# A nanobody against an archaeal winged helix-turn-helix protein

The surface this nanobody covers is mostly helical, a patch of isoleucine, leucine and phenylalanine side chains with lysines, glutamates and glutamines alongside. It belongs to an archaeal ArnR1-like winged helix-turn-helix domain-containing protein.

Target sequence: MRRSKIDIIIDVLEVAKMGVNKTSVVYRTNLNFKLADKYLELLKNQGLVENKLDKYITTDKGKIFLEKAREITLQL

Starting nanobody: QLQLVESGGGLVQAGGSLRLSCTASGSYDIAGWFRQGPGKEREFVAVIIVILDLAYYVDSVKGRFTISRDNAKNTLYLQMNSLKSEDTAVYYCAAFGATDGYYAYWGKGTRVTVSS

Computed backbone of the complex, before any changes:
């Protein structure tokens, strides 16, 4: 069964909890660089991830959102 | 404290349509619809993730139900088309507030009865 968009967002937010570069996001979430760019930009624009230098890290708002999203996907 | 009030439930014939509304007293970032049929456990129906503009549905309602929002009225909608007797349930609106925490708030529900 392929991942939904919310599943991918959960995976990216989880991986980025401790701060990761884009290459790590690509390999750890099984994305390509184009898709990883798309999701990271989306999450950054919404304040769920921040980009400092070469690292992406899930914000406090992003961690709270991640928990909400996990609750929702448990119902799916 | 987020207050949610559902409306729009009623009796409708199979194949018909009904639109549910959920008006919120404050802001939320994830909201959706759940339902509980007679003698059944509550089940997920649809969710919208406001800040990402993404919607998801349980398979049994895909293509028939549409979740949407009117941001100006702070109202969540569930458009239900091609209704079946299996859709008979009390429909609940649920939401996570936009502020701190991941606490879910629930409405009291609105009853939908689909007759054949």
């Amino acid at each position: 069964m392929r991942r939904s968009k919310i599943d991918i967002i959960i995976d990216v937010l989880e991986v980025a909890k401790m701060g990761v570069n884009k290459t790590s996001v690509v390999y750890r979430t099984n994305l390509n660089f184009k898709l990883a760019d798309k999701y990271l930009e989306l999450l950054k624009n919404q304040g769920l991830v921040e980009n400092k230098l070469d690292k992406y890290i899930t914000t406090d708002k992003g961690k709270i959102f991640l928990e909400k999203a996990r609750e929702i996907t448990l119902q799916l | 404290q987020l207050q949610l009030v559902e409306s729009g439930g009623g009796l409708v014939q199979a194949g018909g349509s009904l639109r549910l509304s959920c008006t919120a007293s404050g802001s939320y970032d994830i909201a959706g619809w759940f339902r509980q049929g007679p003698g059944k456990e509550r089940e997920f129906v649809a969710v919208i993730i406001v800040i990402l503009d993404l919607a998801y549905y349980v398979d049994s309602v895909k293509g028939r139900f549409t979740i949407s929002r009117d941001n100006a009225k702070n109202t969540l909608y569930l458009q239900m088309n091609s209704l079946k007797s299996e859709d008979t349930a009390v429909y609940y609106c649920a939401a996570f507030g936009a502020t701190d925490g991941y606490y879910a708030y629930w409405g009291k529900g609105t009853r939908v009865t689909v007759s054949s």

Every structure and binding outcome here is computed, and none is measured. Numbering runs sequentially along each chain and follows no antibody scheme. Substitutions are always in the binder, and each variant is built on and compared with the current lead, initially the starting nanobody.

## The helix bearing target F65 and K68

Problem: What does I30A + F96R do?

Solution: Predicted affinity decreases sharply. In the current lead, binder I30 and F96 both rest against target K68 and I72, with I30 also reaching F65. The variant cannot be placed reliably, so lost hydrophobic packing is only a likely explanation.

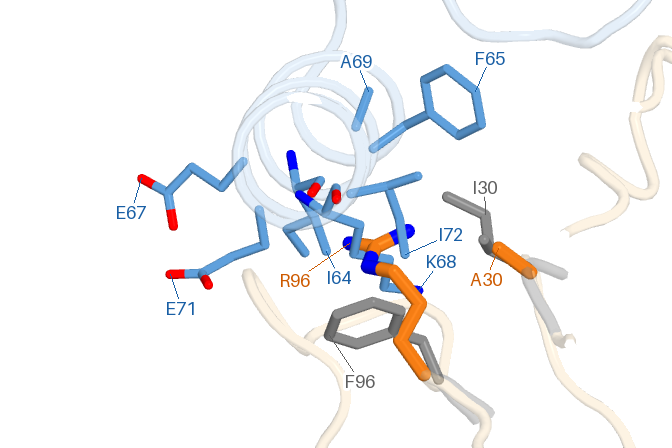
I30A + F96R laid onto the current lead's pose, with old side chains gray, new ones orange and target residues, including F65, K68 and I72, blue. Dashes in these pictures mark polar contacts in a single prediction; some don't hold up in repeat predictions, and the text doesn't count them.

Problem: How does D29S + Y102F fare?

Solution: There is a large decrease in predicted affinity. Binder D29 forms a salt bridge with target K68, and binder Y102 lies against target E67. The new pose is uncertain, but neutral serine cannot supply that charge pair.

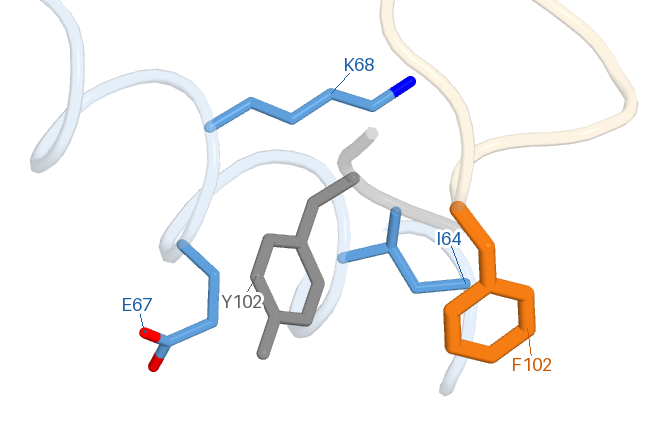
Y102F beside target I64, E67 and K68.

Problem: What about I51L + G101W?

Solution: Predicted affinity decreases. Binder I51 touches target Q46, L48 and F65, its backbone hydrogen-bonding to Q46, while binder G101 grazes target I64 and K68. Without a dependable new pose, the cause stays open.

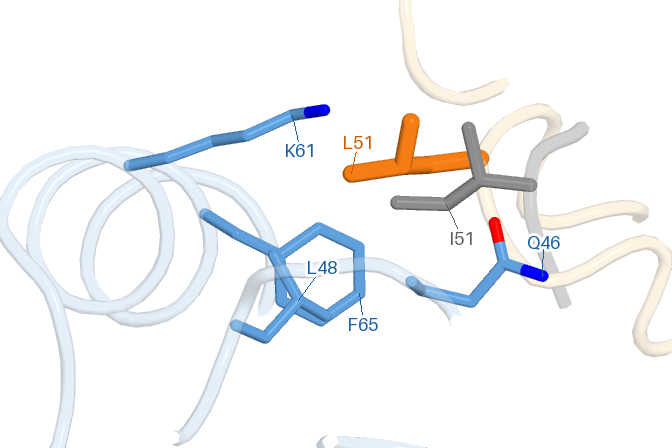
I51L near target Q46, L48 and F65.

Problem: Which way does I30L + T99Y go?

Solution: It decreases predicted affinity. Binder T99 only brushes target K68, whereas I30 sits against target F65, K68 and I72. Leucine's different branching may fit less well there, though the variant's placement is too uncertain to tell.

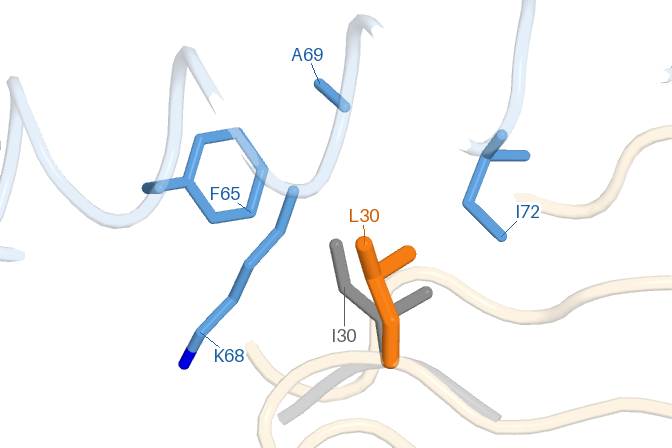
I30L laid onto the current lead's pose, by target F65, K68 and I72.

## Around target K5, I6 and E67

Problem: What follows from I49M + I51V?

Solution: Predicted affinity decreases. Binder I49 spans target I6 and F65, and I51 shares the F65 contact. Both replacements are hydrophobic, which suggests shape matters, but no trustworthy pose confirms this.

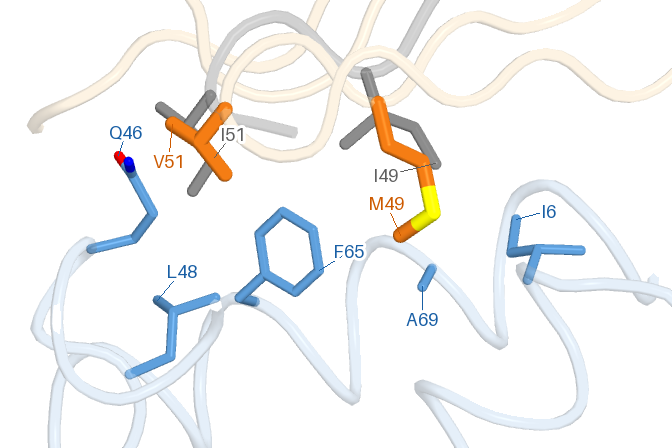
I49M + I51V among target I6, Q46, L48 and F65.

Problem: How does Y56V + Y102E compare?

Solution: The result is a decrease in predicted affinity. Binder Y56 lies along target S4, K5 and I6 and hydrogen-bonds to the I6 backbone, which valine's side chain cannot do. Glutamate at 102 might also repel target E67, although the new pose is unresolved.

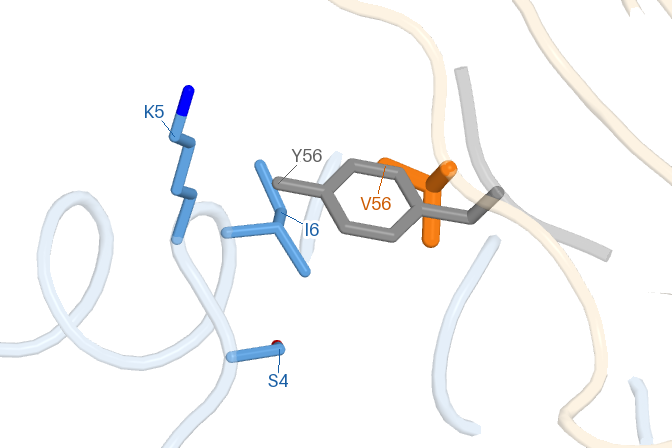
Y56V beside target S4, K5 and I6.

Problem: What happens with L54S + Y102R?

Solution: Predicted affinity increases greatly, and this variant becomes the current lead. Binder R102 forms a salt bridge with target E67, where tyrosine simply rested. The smaller S54 nearly lets go of target K5, while binder L52 gains target K5 and I6 but loses L42 and F65, and binder I51 loses target L48. The charge pair plausibly helps, but neither substitution is tested alone.

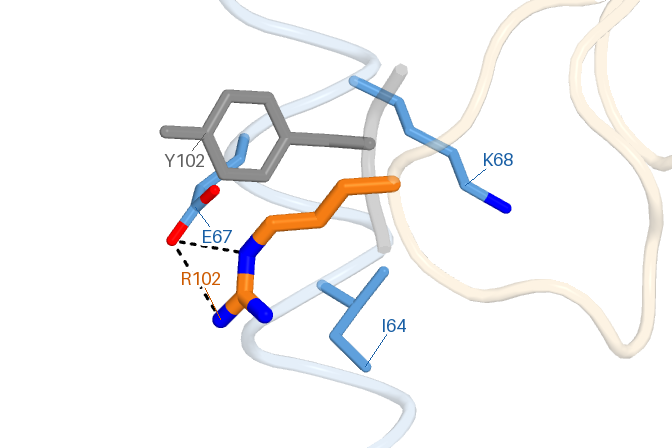
Y102R beside target I64, E67 and K68.

Problem: What does G101T + Y103W do?

Solution: It increases predicted affinity, and both substitutions join the current lead. Binder G101, which by now has a backbone hydrogen bond to target K68, gives way to a threonine lying against target E67. Binder W103 skims target E71, I72 and Q75, where tyrosine had no steady contact.

Elsewhere, binder I51 regains target L48, and binder L52 regains target F65 and adds a backbone hydrogen bond to K5. The benefit may therefore come from better seating overall.

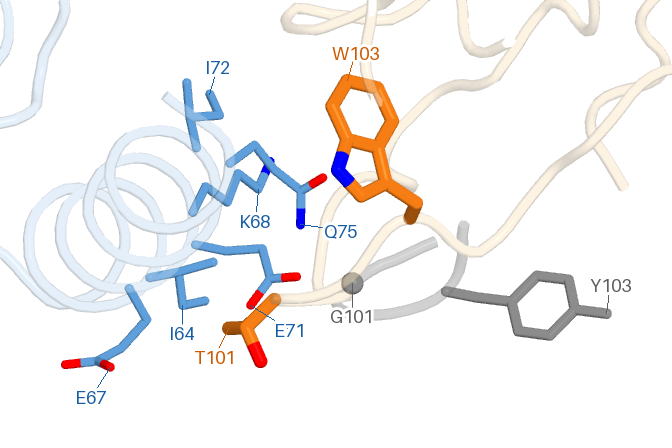
G101T + Y103W near target E67, K68, E71 and Q75, with the old binder laid onto the new pose.

## The patch formed by target I6, F65 and I72

Problem: How does I49F + T101Y fare?

Solution: Predicted affinity decreases. Binder F49 keeps target I6, F65 and I72 and adds A69, while Y101 keeps target E67 and adds I64. However, binder F34 loses target Q75, so the added bulk may disturb the fit elsewhere.

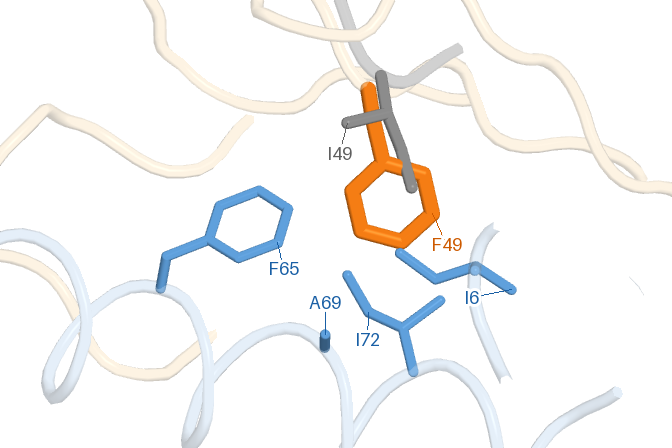
I49F among target I6, F65, A69 and I72.

Problem: What about S54E + F96Y?

Solution: Predicted affinity is essentially unchanged, so the current lead stays. Binder E54 forms a salt bridge with target K5, and binder D100 and W103 gain hydrogen bonds to target K68 and Q75, respectively. Against that, binder Y96 loses target E71, F34 loses target Q75 and L52 loses target F65. Gains and losses may cancel.

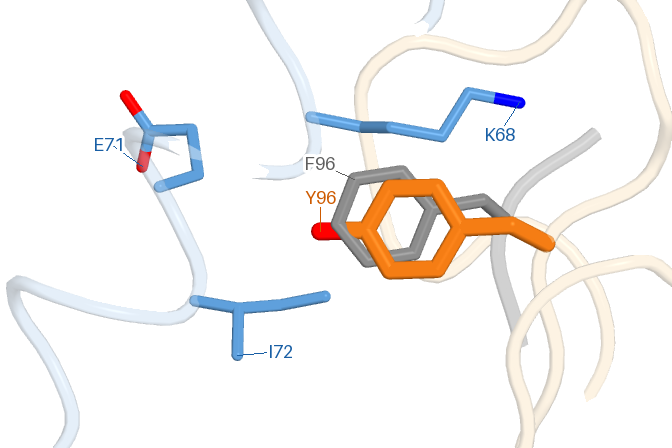
F96Y beside target K68, E71 and I72.

Problem: Which way does D29T + I30L go?

Solution: It decreases predicted affinity. At binder position 29, the salt bridge to target K68 becomes a hydrogen bond, and L30 keeps target K68 but loses I72. Binder I51 and L52 also shed contacts. Either the missing charge or the altered branching could be responsible.

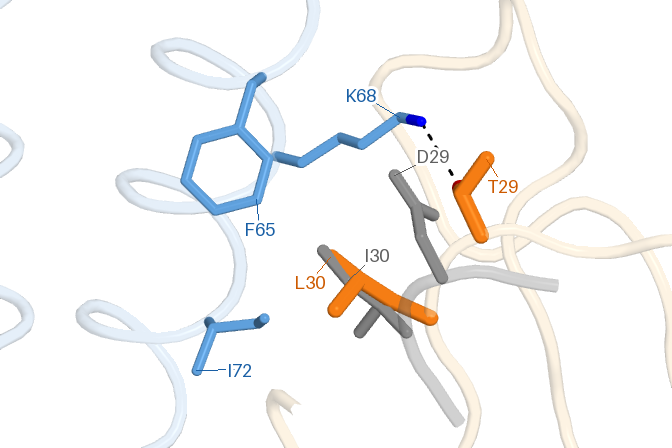
D29T + I30L near target F65, K68 and I72.

Problem: What follows from I49V + S54Y?

Solution: Predicted affinity decreases. The shorter binder V49 retains target F65 but no longer reaches I6 or I72. Binder Y54 makes fuller contact with target K5 than serine does, apparently without compensating.

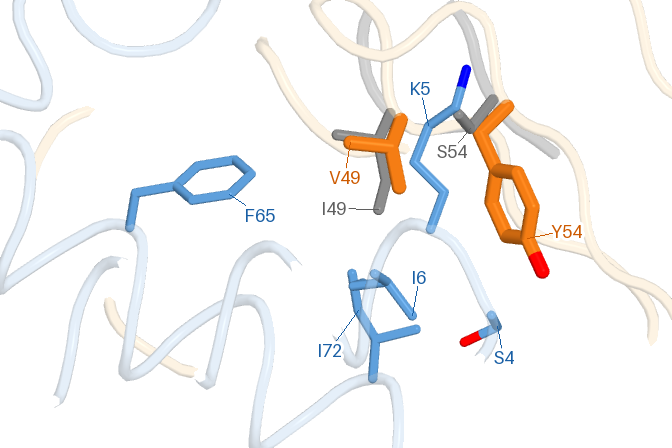
I49V + S54Y with target K5, I6, F65 and I72.

## From target Q46 across to K68

Problem: How does I51L + F96N compare?

Solution: Predicted affinity decreases steeply. Binder L51 keeps target Q46 but trades L48 and F65 for L42. Small, polar N96 just grazes target K68, where phenylalanine covers K68, E71 and I72. Both positions give up hydrophobic contact, the probable cost.

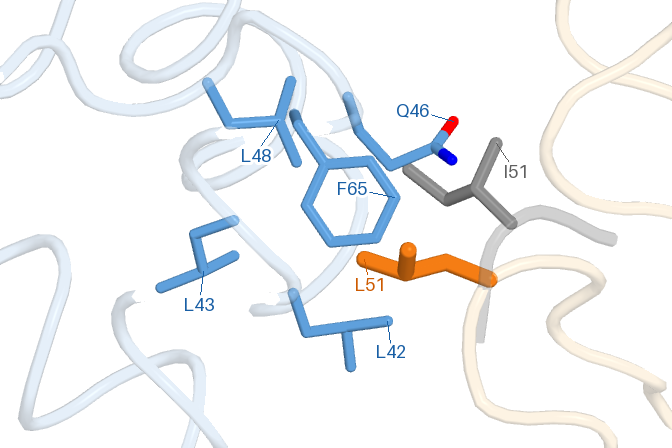
I51L among target L42, Q46, L48 and F65.

Problem: What happens with D29L + I49F?

Solution: A large decrease in predicted affinity follows. Binder L29 meets target Q46, K61 and F65 in place of the K68 salt bridge, and F49 again adds target A69. Binder I30 loses target K68, and F34 loses target Q75. The new packing seems a poor exchange.

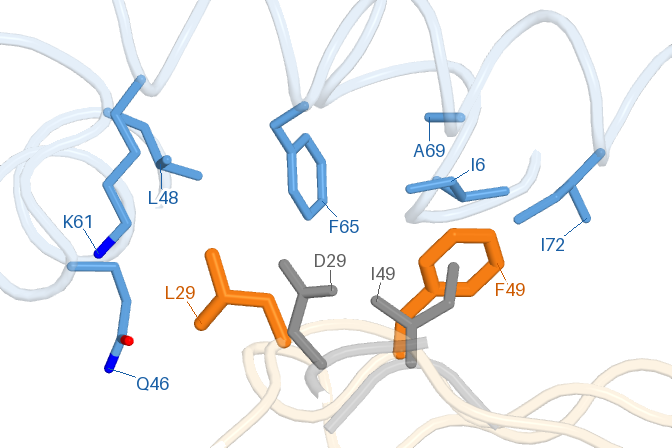
D29L + I49F with target I6, Q46, K61, F65 and A69.

Problem: What does D29P + F96V do?

Solution: It greatly decreases predicted affinity. Binder P29 has no lasting target contact, and V96 keeps target K68 but misses E71 and I72. Removing both the charge and the broad ring probably loosens the hold on this helix.

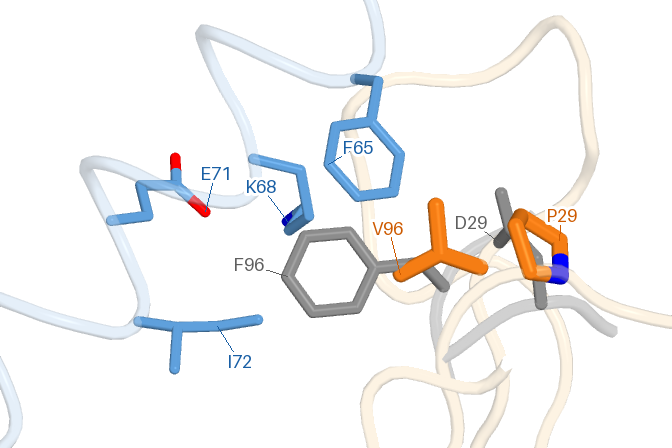
D29P + F96V near target F65, K68, E71 and I72.

Problem: How does D29W + F96N fare?

Solution: Predicted affinity decreases sharply. Binder W29 lies against target L48, K61 and F65 with no salt bridge, and N96 touches only target K68. Binder T101 also loses target E67. A large ring at 29 apparently cannot offset these losses.

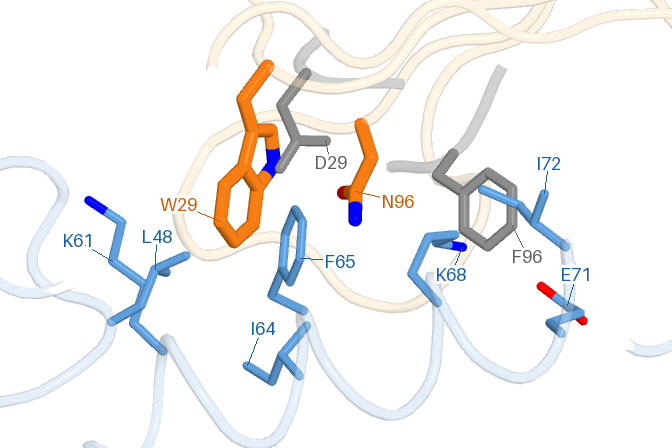
D29W + F96N with target L48, K61, F65 and K68.

Problem: What about I49W + I51L?

Solution: The decrease in predicted affinity is large. Binder W49 adds target A69 to isoleucine's contacts, but L51 retains only target Q46. Binder F44 loses target Q75, while Y56 gains target S4. Tryptophan may crowd the patch, and leucine again misses target L48 and F65.

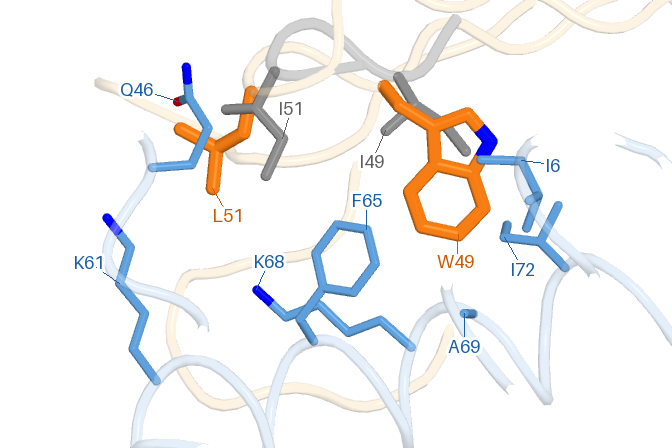
I49W + I51L among target I6, Q46, F65, A69 and I72.

Problem: Which way does I30L + F96R go?

Solution: Predicted affinity decreases greatly. Binder I30 and F96 both cover target K68 and I72 in the current lead. Arginine could bring a positive charge beside that lysine, but no reliable pose emerges to check this.

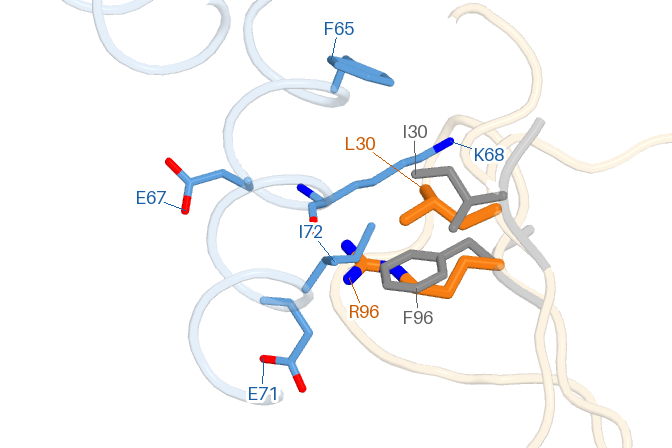
I30L + F96R laid onto the current lead's pose, by target K68, E71 and I72.

## The whole interface

The best design overall is the starting nanobody with L54S + G101T + Y102R + Y103W. Its predicted affinity is far higher than the start's, and its interface is modelled with moderate confidence.

Final sequence: QLQLVESGGGLVQAGGSLRLSCTASGSYDIAGWFRQGPGKEREFVAVIIVILDSAYYVDSVKGRFTISRDNAKNTLYLQMNSLKSEDTAVYYCAAFGATDTRWAYWGKGTRVTVSS

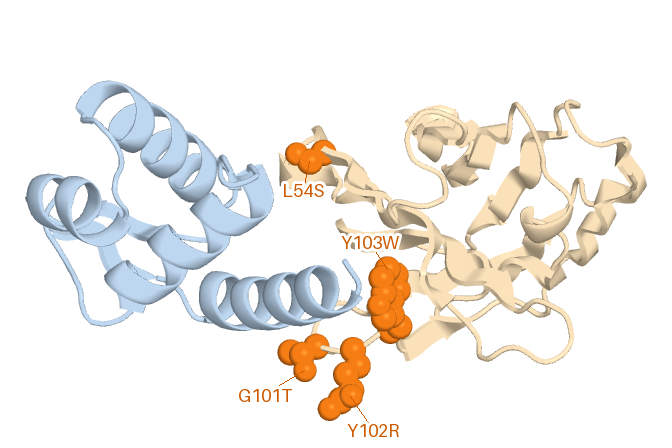
The final complex, with the target pale blue, the binder pale orange and side chains that differ from the start as orange spheres.

The predictions favor a hydrophobic center of closely matched shape: binder I30 on target K68 and I72, I49 on target I6, F65 and I72, and I51 on target Q46, L48 and F65. Binder position 96 suits an aromatic ring over target K68 and I72, with tyrosine apparently tolerated in place of phenylalanine. Binder F34, F44, V47 and L52 extend this surface but are never varied.

Around the center, the predictions favor complementary charges, with binder D29 facing target K68 and binder R102 near target E67, although that second salt bridge is not among the final model's steady contacts. They also favor keeping binder Y56 for its hydrogen bond to the target I6 backbone, serine or perhaps glutamate at 54, and T101 together with W103.

Because the substitutions come in pairs, each single-position preference is an inference. With that caution, the predictions argue against removing the acid at binder position 29, resizing or rebranching the isoleucines at 30, 49 and 51, and putting a small or positively charged side chain at 96.